Tuning a nanobody against a bacterial putative pre-16S rRNA nuclease

The target, a putative pre-16S rRNA nuclease from bacteria: MSQKLERILGLDVGTKRIGVAISDPLRVFSREVGLVLRTSDESAYFEIKKICDEYGVLEIVVGVPYNDDGSVGSQAQNCIDFAKPLESFYKVSYYDERFSSQSAEELLRKEGKKYTKNKGLVDIKSACLILQDYLSSHTD

The starting nanobody: DVQLQESGGGLVQAGGSLRLSCAASGSIDDFLIMGWWRQAPGKEREFVARITHSGYILLADSVKGRFTISIDSAENTLALQMNRLKPEDTAVYYCFAYDDDDYWGQGTQVTVSS

Here is the predicted structure of the unmutated complex.
Amino acid sequence: MSQKLERILGLDVGTKRIGVAISDPLRVFSREVGLVLRTSDESAYFEIKKICDEYGVLEIVVGVPYNDDGSVGSQAQNCIDFAKPLESFYKVSYYDERFSSQSAEELLRKEGKKYTKNKGLVDIKSACLILQDYLSSHTD
Amino acid sequence: DVQLQESGGGLVQAGGSLRLSCAASGSIDDFLIMGWWRQAPGKEREFVARITHSGYILLADSVKGRFTISIDSAENTLALQMNRLKPEDTAVYYCFAYDDDDYWGQGTQVTVSS
């Protein structure tokens, strides 16, 4: 019987919505958890902590959309600022989205999803891609 | 256009149970979030329970251990099983669904008598 590893949570932080993904216990694949509505940051932190408690998560990966030149724009700053309080409870790793090999929109287009009805789904798929890239780059 | 219709509300004595159902006019499997909120007289609408498209469930602390949320894909309904009801559970219960647009039902009254 394989030993259970700590699962890792992946977040795609937007201004209104947060896409959430989680690894399997062996940290090989990411899967969708769902969407957290950011009605307030406090309610979002509550939901994220509940997910982490349920699955035994101690590490969170947060995607950061740096500007093309590597500088921190408003979108990247929003992600970092949101994740800062989580650093008190979890190991938070920031994943540079400029190195992503795929886009959530392209994957959804291949699946035939309507783009205008896919904002939340894009956020969830983005979280899955962020986490999957992180897991792949940290495979031994 | 999606329409949500609640059923199963009514009057019940404290300690009793009720099962609420929410029927959707479109496929229930197309929503990213489904859930229940409630509003008591003179109070703001408050969160009760939700389930994500992947099956992750969150319950308000006030209903944990007493309420269960579930999806019945065959019946195309969202359900809320409410056990060990208390007078403070008295409220209008609203079904909620999210698919990048918000959808709310018209509500169903639950009254718990002492």

Residues are numbered sequentially along each chain, not by an antibody scheme. The site centres on a target strand, Glu32 to Leu37, which offers exposed backbone and hydrophobic side chains. It is flanked by a helix bearing Glu47, Lys50, Ile51, Glu54 and Tyr55, and by a stretch from Lys117 to Ile124. The binder's CDR2 meets the strand and helix, while CDR1 and CDR3 span the strand's leucines and the Lys117 stretch. Nothing here is measured: every structure and outcome is a prediction.

Each trial mutates the reference, meaning the best design so far. The first, D100Y in CDR3, underperforms the starting design in silico. Binder Asp100 hydrogen bonds to the backbone of target Asn118, Lys119 and Gly120, whereas the tyrosine variant cannot be placed reliably. A small carboxylate probably suits this backbone in a way a bulky ring does not.

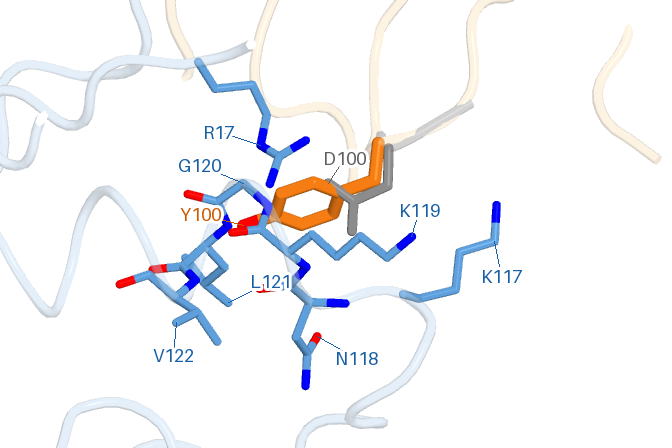
D100Y laid onto the reference pose near target Lys117 to Gly120, with the old side chain gray, the new one orange and target residues blue. Only one of the repeated predictions is pictured each time, with dashes for its possible hydrogen bonds; the discussion ignores those that don't recur across predictions.

S54N, in CDR2, is predicted to impair binding. Binder Ser54 hydrogen bonds to the backbone of target Val33, and with asparagine no dependable complex emerges. The amide is also polar, but may be too large to sit so close to the strand.

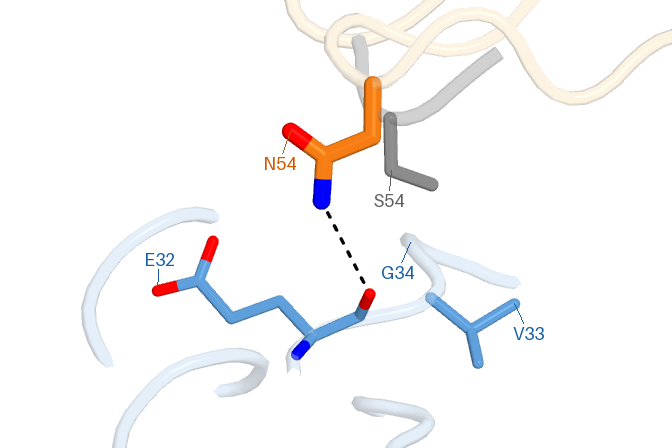
S54N beside target Glu32, Val33 and Gly34.

With T52V, also in CDR2, the modelled interface deteriorates. Binder Thr52 hydrogen bonds to the target's Val33 backbone and rests against Gly34; the variant's placement is uncertain. Valine has nearly the same shape, so it plausibly gives up the hydroxyl's bond without adding packing in return.

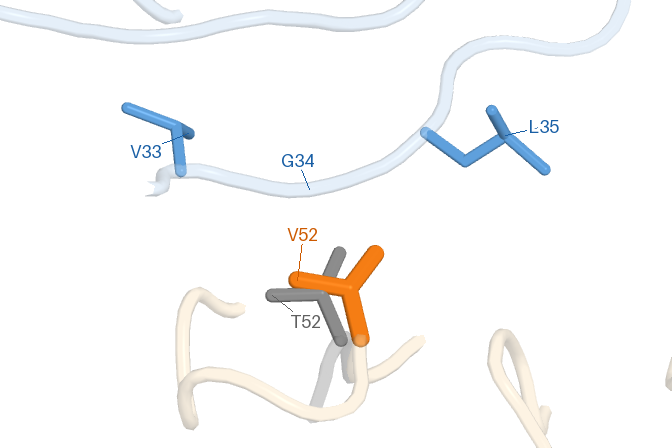
T52V beside target Val33, Gly34 and Leu35.

The D100N variant is predicted to bind more weakly. Where aspartate engages the backbone of target Asn118 to Gly120, asparagine yields no trustworthy arrangement. Because size hardly changes, the negative charge probably matters, as a carboxylate is a strong hydrogen bond acceptor and target Lys117 and Lys119 are close by.

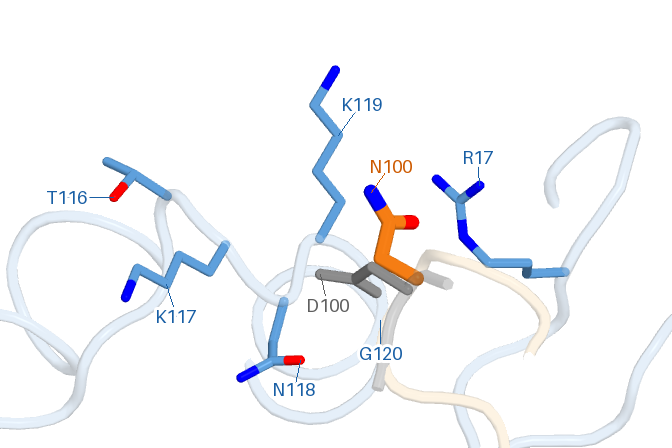
D100N near target Lys117, Asn118, Lys119 and Gly120.

Next, Y56R in CDR2 underperforms in silico. Binder Tyr56 lies against target Val33, Ile51, Glu54 and Tyr55, between strand and helix. The arginine variant has no clear binding geometry, suggesting that a flexible, charged chain is a poor substitute for a ring on this largely hydrophobic patch.

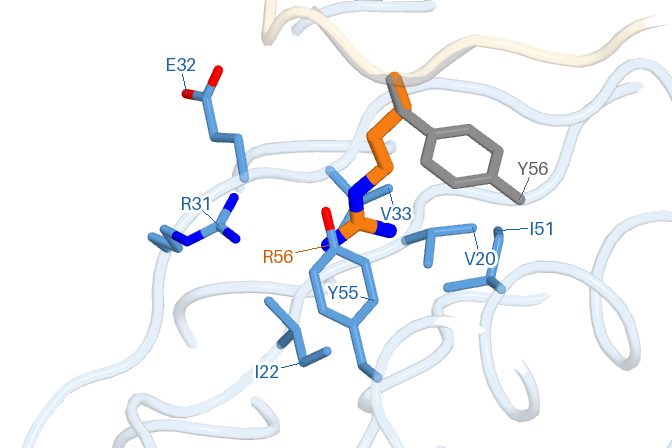
Y56R laid onto the reference pose near target Val33, Ile51 and Tyr55.

R50H, in CDR2, is predicted to improve binding and becomes the reference. Binder Arg50 forms a salt bridge with target Glu47, which histidine only grazes, while binder Ser54 gains contact with target Glu32. These contacts do not fully explain the gain, although a shorter side chain may let the loop settle more comfortably.

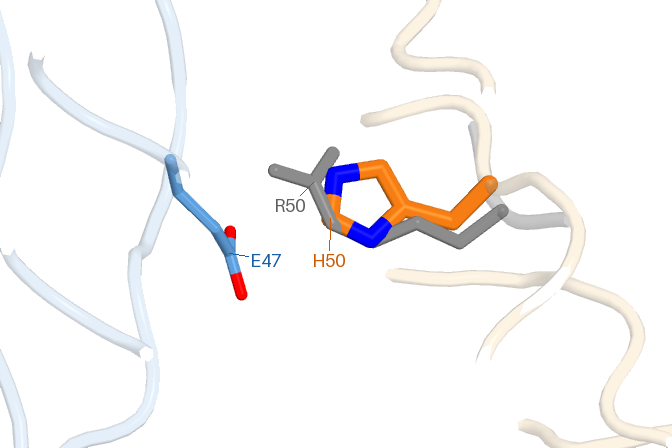
R50H beside target Glu47.

On this new reference, S54L makes the modelled interface deteriorate sharply. Serine touches target Glu32 and bonds to the Val33 backbone, but the leucine variant cannot be docked with confidence. Leucine removes the hydroxyl and adds branched bulk, and either change could be costly against the strand.

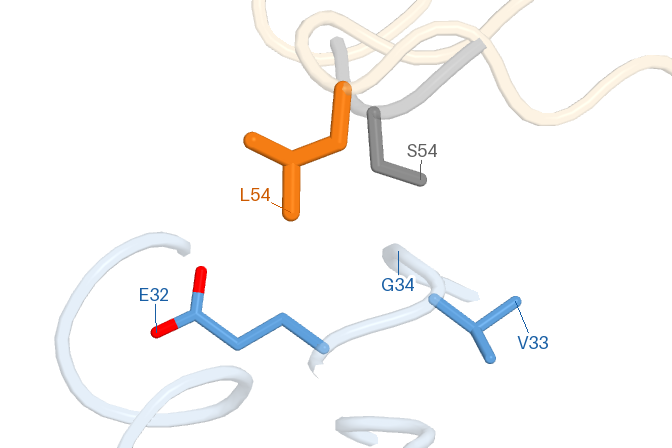
S54L beside target Glu32, Val33 and Gly34.

S54K is predicted to weaken binding. Lysine forms a salt bridge with target Glu32, but the bond to the Val33 backbone disappears. Binder His53 also loses its hydrogen bond to target Glu32 and its contact with Ile124, and binder Asp100 stops packing against target Asn118. The new charge pair apparently does not repay these losses.

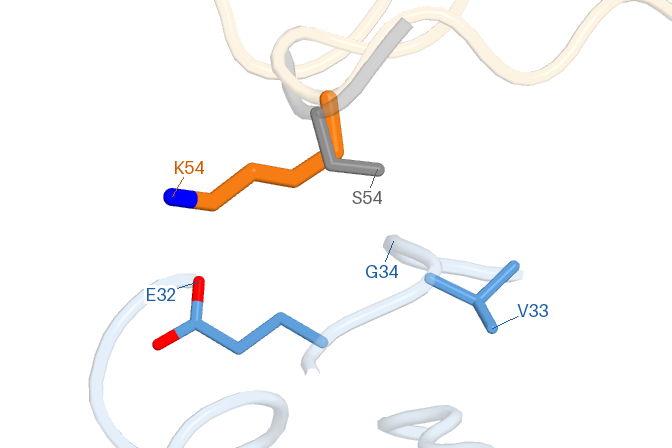
S54K beside target Glu32, Val33 and Gly34.

In CDR1, I33W underperforms badly in silico. Binder Ile33 nestles against target Leu35 and Leu37, and with tryptophan the complex is poorly defined. The large indole probably does not fit the space that isoleucine fills.

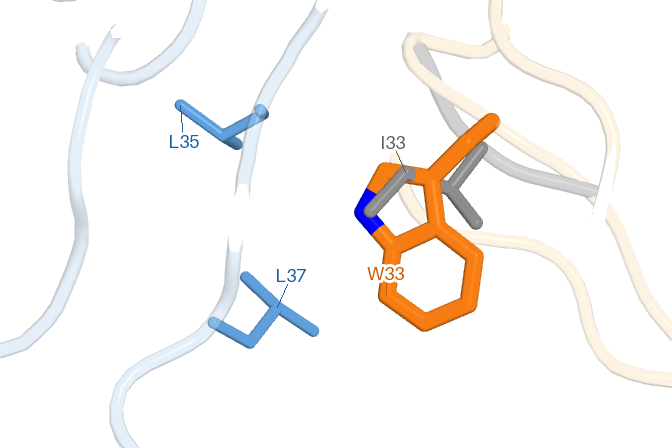
I33W laid onto the reference pose beside target Leu35 and Leu37.

F96V, in CDR3, is predicted to impair binding severely. In the current reference, binder Phe96 contacts target Leu37; the valine variant has no reliable placement. Valine is hydrophobic too, but is probably too short to reach that leucine or to support the neighbouring binder residues.

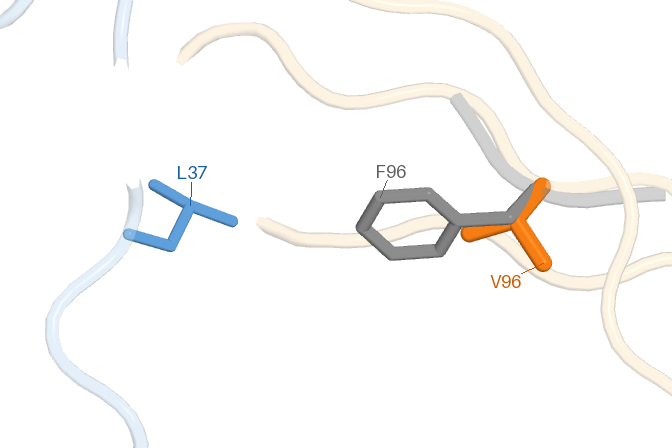
F96V laid onto the reference pose beside target Leu37.

Y56F outperforms the reference in silico and is carried forward with R50H. In the outgoing reference, binder Tyr56 hydrogen bonds to target Glu54. Phenylalanine packs against that residue instead and keeps the contacts with Val33, Ile51 and Tyr55, so the ring seems to matter more than the hydroxyl. Elsewhere, binder His50 gains a hydrogen bond to target Glu47 and binder Ser54 packs against target Val33, though binder Phe96 loses touch with target Leu37.

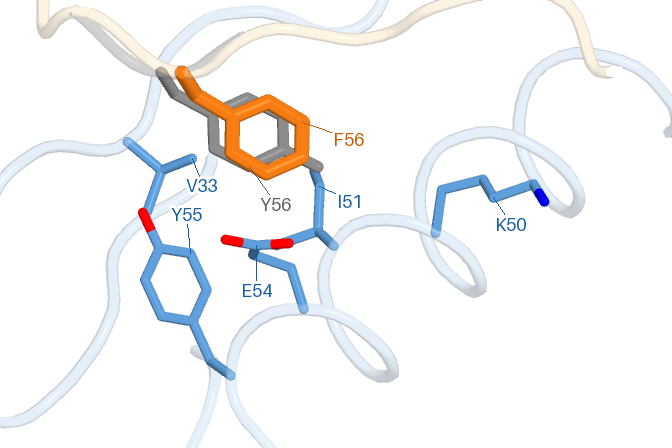
Y56F among target Val33, Ile51, Glu54 and Tyr55.

With L58R in CDR2, the nanobody is predicted to bind much more weakly. Binder Leu58 lies against target Glu47 and Lys50, while arginine leaves the binding geometry unresolved. Leucine probably uses the hydrocarbon stems of these charged residues, and a positive charge may be repelled by the lysine.

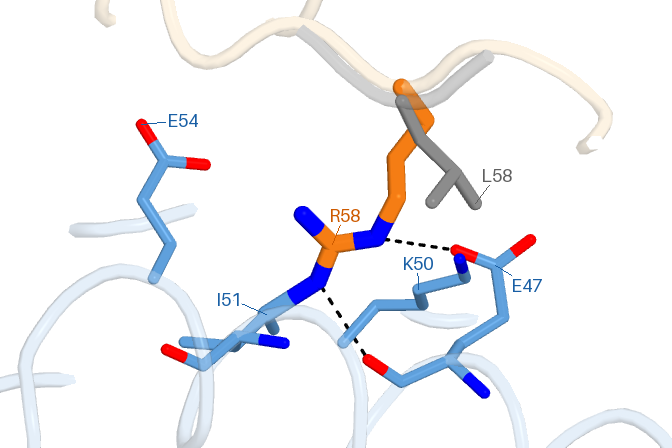
L58R near target Glu47, Lys50, Ile51 and Glu54.

Y98L, in CDR3, causes a large deterioration in the modelled interface. Binder Tyr98 covers target Leu35 and Leu37, and no convincing complex appears with leucine. Hydrophobicity alone seems insufficient here, perhaps because the patch needs the reach and flat face of a ring.

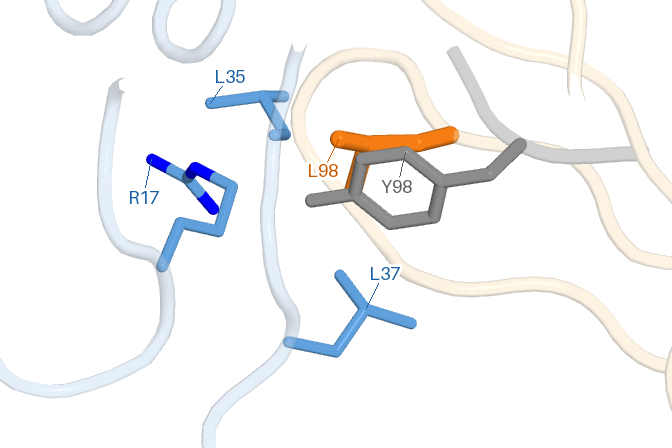
Y98L near target Arg17, Leu35 and Leu37.

T52F is predicted to improve binding greatly and joins the reference. Threonine's hydrogen bond to the target's Val33 backbone is lost, but phenylalanine spreads across Val33, Gly34 and Leu35. Binder framework residue Phe47 also gains contact with target Phe46. Glycine has no side chain, so target Gly34 probably leaves room for a ring to lie on the strand. That extra packing would explain why phenylalanine can afford to lose the hydroxyl when valine cannot.

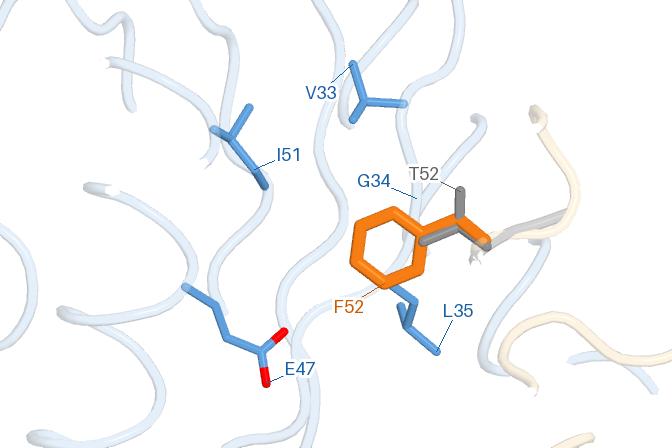
T52F near target Val33, Gly34, Leu35, Glu47 and Ile51.

The L58I variant is predicted to bind more tightly and becomes the reference. Isoleucine keeps leucine's contacts with target Glu47 and Lys50 and adds Ile51. Moving the branch point seems to fit the same hydrophobic bulk more closely to the helix.

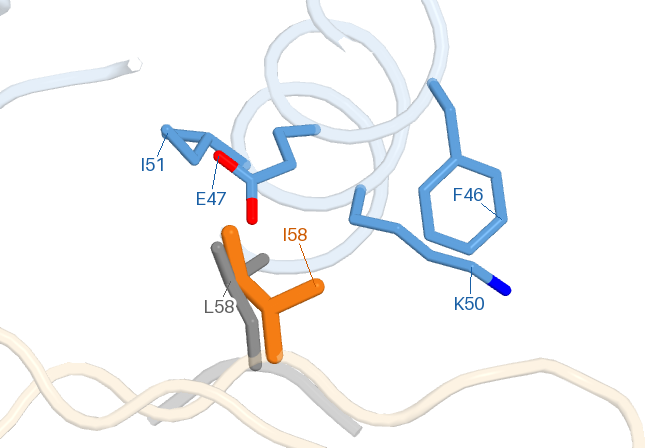
L58I near target Phe46, Glu47, Lys50 and Ile51.

L59P, in CDR2, leaves predicted binding about the same and is not kept. Both leucine and proline merely brush target Phe46 and Lys50, which suggests that this side chain contributes little to the interface.

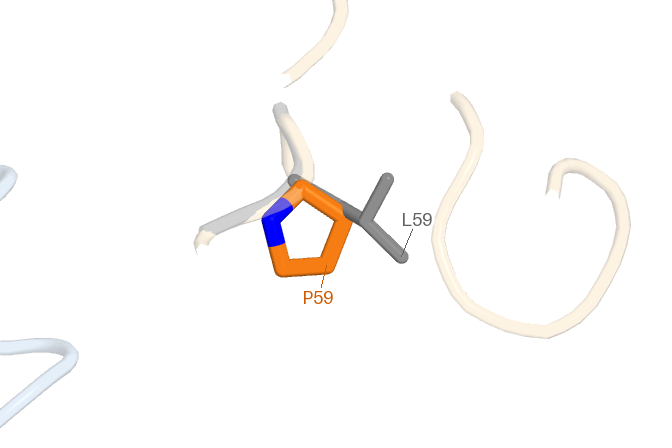
L59P, with no target residue close enough to be drawn.

Y98R strongly underperforms in silico. In this reference, binder Tyr98 contacts target Arg17, Leu35 and Leu37. Arginine keeps only Leu37 of these and forms a salt bridge with target Glu47, and the nanobody shifts. Binder Asp30 and Leu32 now reach target Asn118, and binder Phe47 meets target Lys50. However, binder Ile33 leaves both target leucines, and binder His50 loses its bond to target Glu47. The new salt bridge may draw the binder away from more valuable hydrophobic packing.

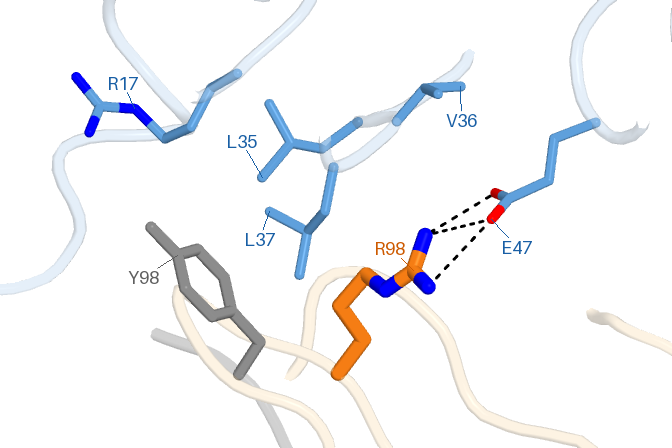
Y98R near target Arg17, Leu35, Leu37 and Glu47.

With S54W, predicted binding is far weaker. Tryptophan reaches target Glu32, Leu121 and Ile124, but gives up serine's packing and backbone hydrogen bond at Val33. Together with the asparagine, leucine and lysine results, this suggests that the position needs a small side chain able to bond to the strand.

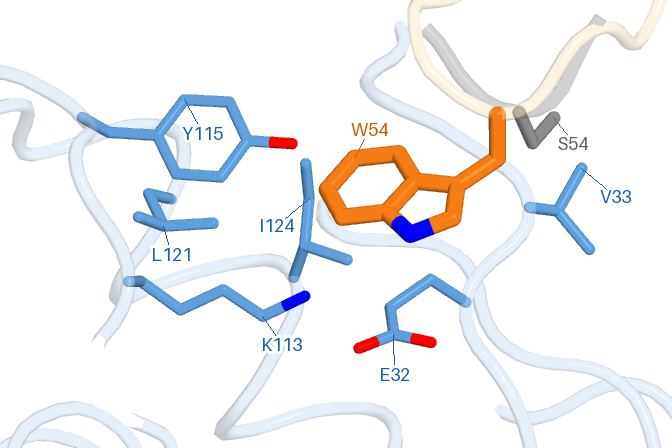
S54W near target Glu32, Val33, Leu121 and Ile124.

The best design carries R50H, T52F, Y56F and L58I. Its interface is modelled with confidence, and it is predicted to bind much more tightly than the starting nanobody.

Its sequence: DVQLQESGGGLVQAGGSLRLSCAASGSIDDFLIMGWWRQAPGKEREFVAHIFHSGFIILADSVKGRFTISIDSAENTLALQMNRLKPEDTAVYYCFAYDDDDYWGQGTQVTVSS

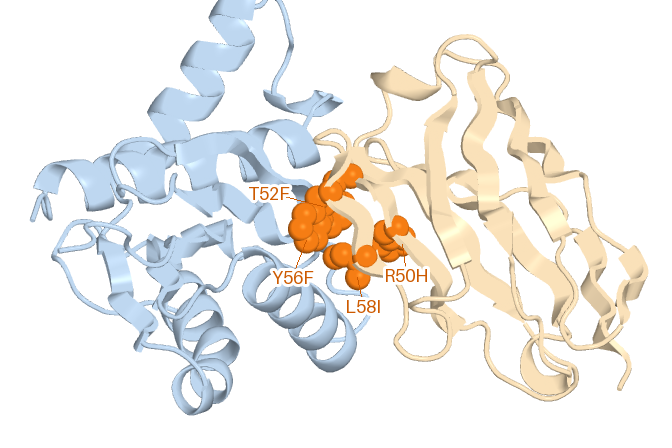
The final complex, with the target pale blue, the binder pale orange and the side chains that differ from the start as orange spheres.

Against this target, the predictions favor well-fitted hydrophobic packing along the strand and its neighbouring helix. In CDR2, that means binder Phe52 over target Gly34, binder Phe56 between target Val33 and the helix, and binder Ile58 reaching target Ile51. The target's Leu35 and Leu37 patch is best served by binder Ile33 and the aromatic rings of Phe96 and Tyr98.

The favored polar contacts come from compact side chains: binder Ser54 on the target's Val33 backbone, negatively charged binder Asp100 on the backbone of target Asn118 to Gly120, and binder His50 in place of arginine beside target Glu47. The predictions argue against enlarging binder positions 33 and 54, neutralizing position 100, or removing the rings at 56, 96 and 98. They also disfavor long, positively charged side chains at 54, 56, 58 and 98, even where a target glutamate offers a salt bridge.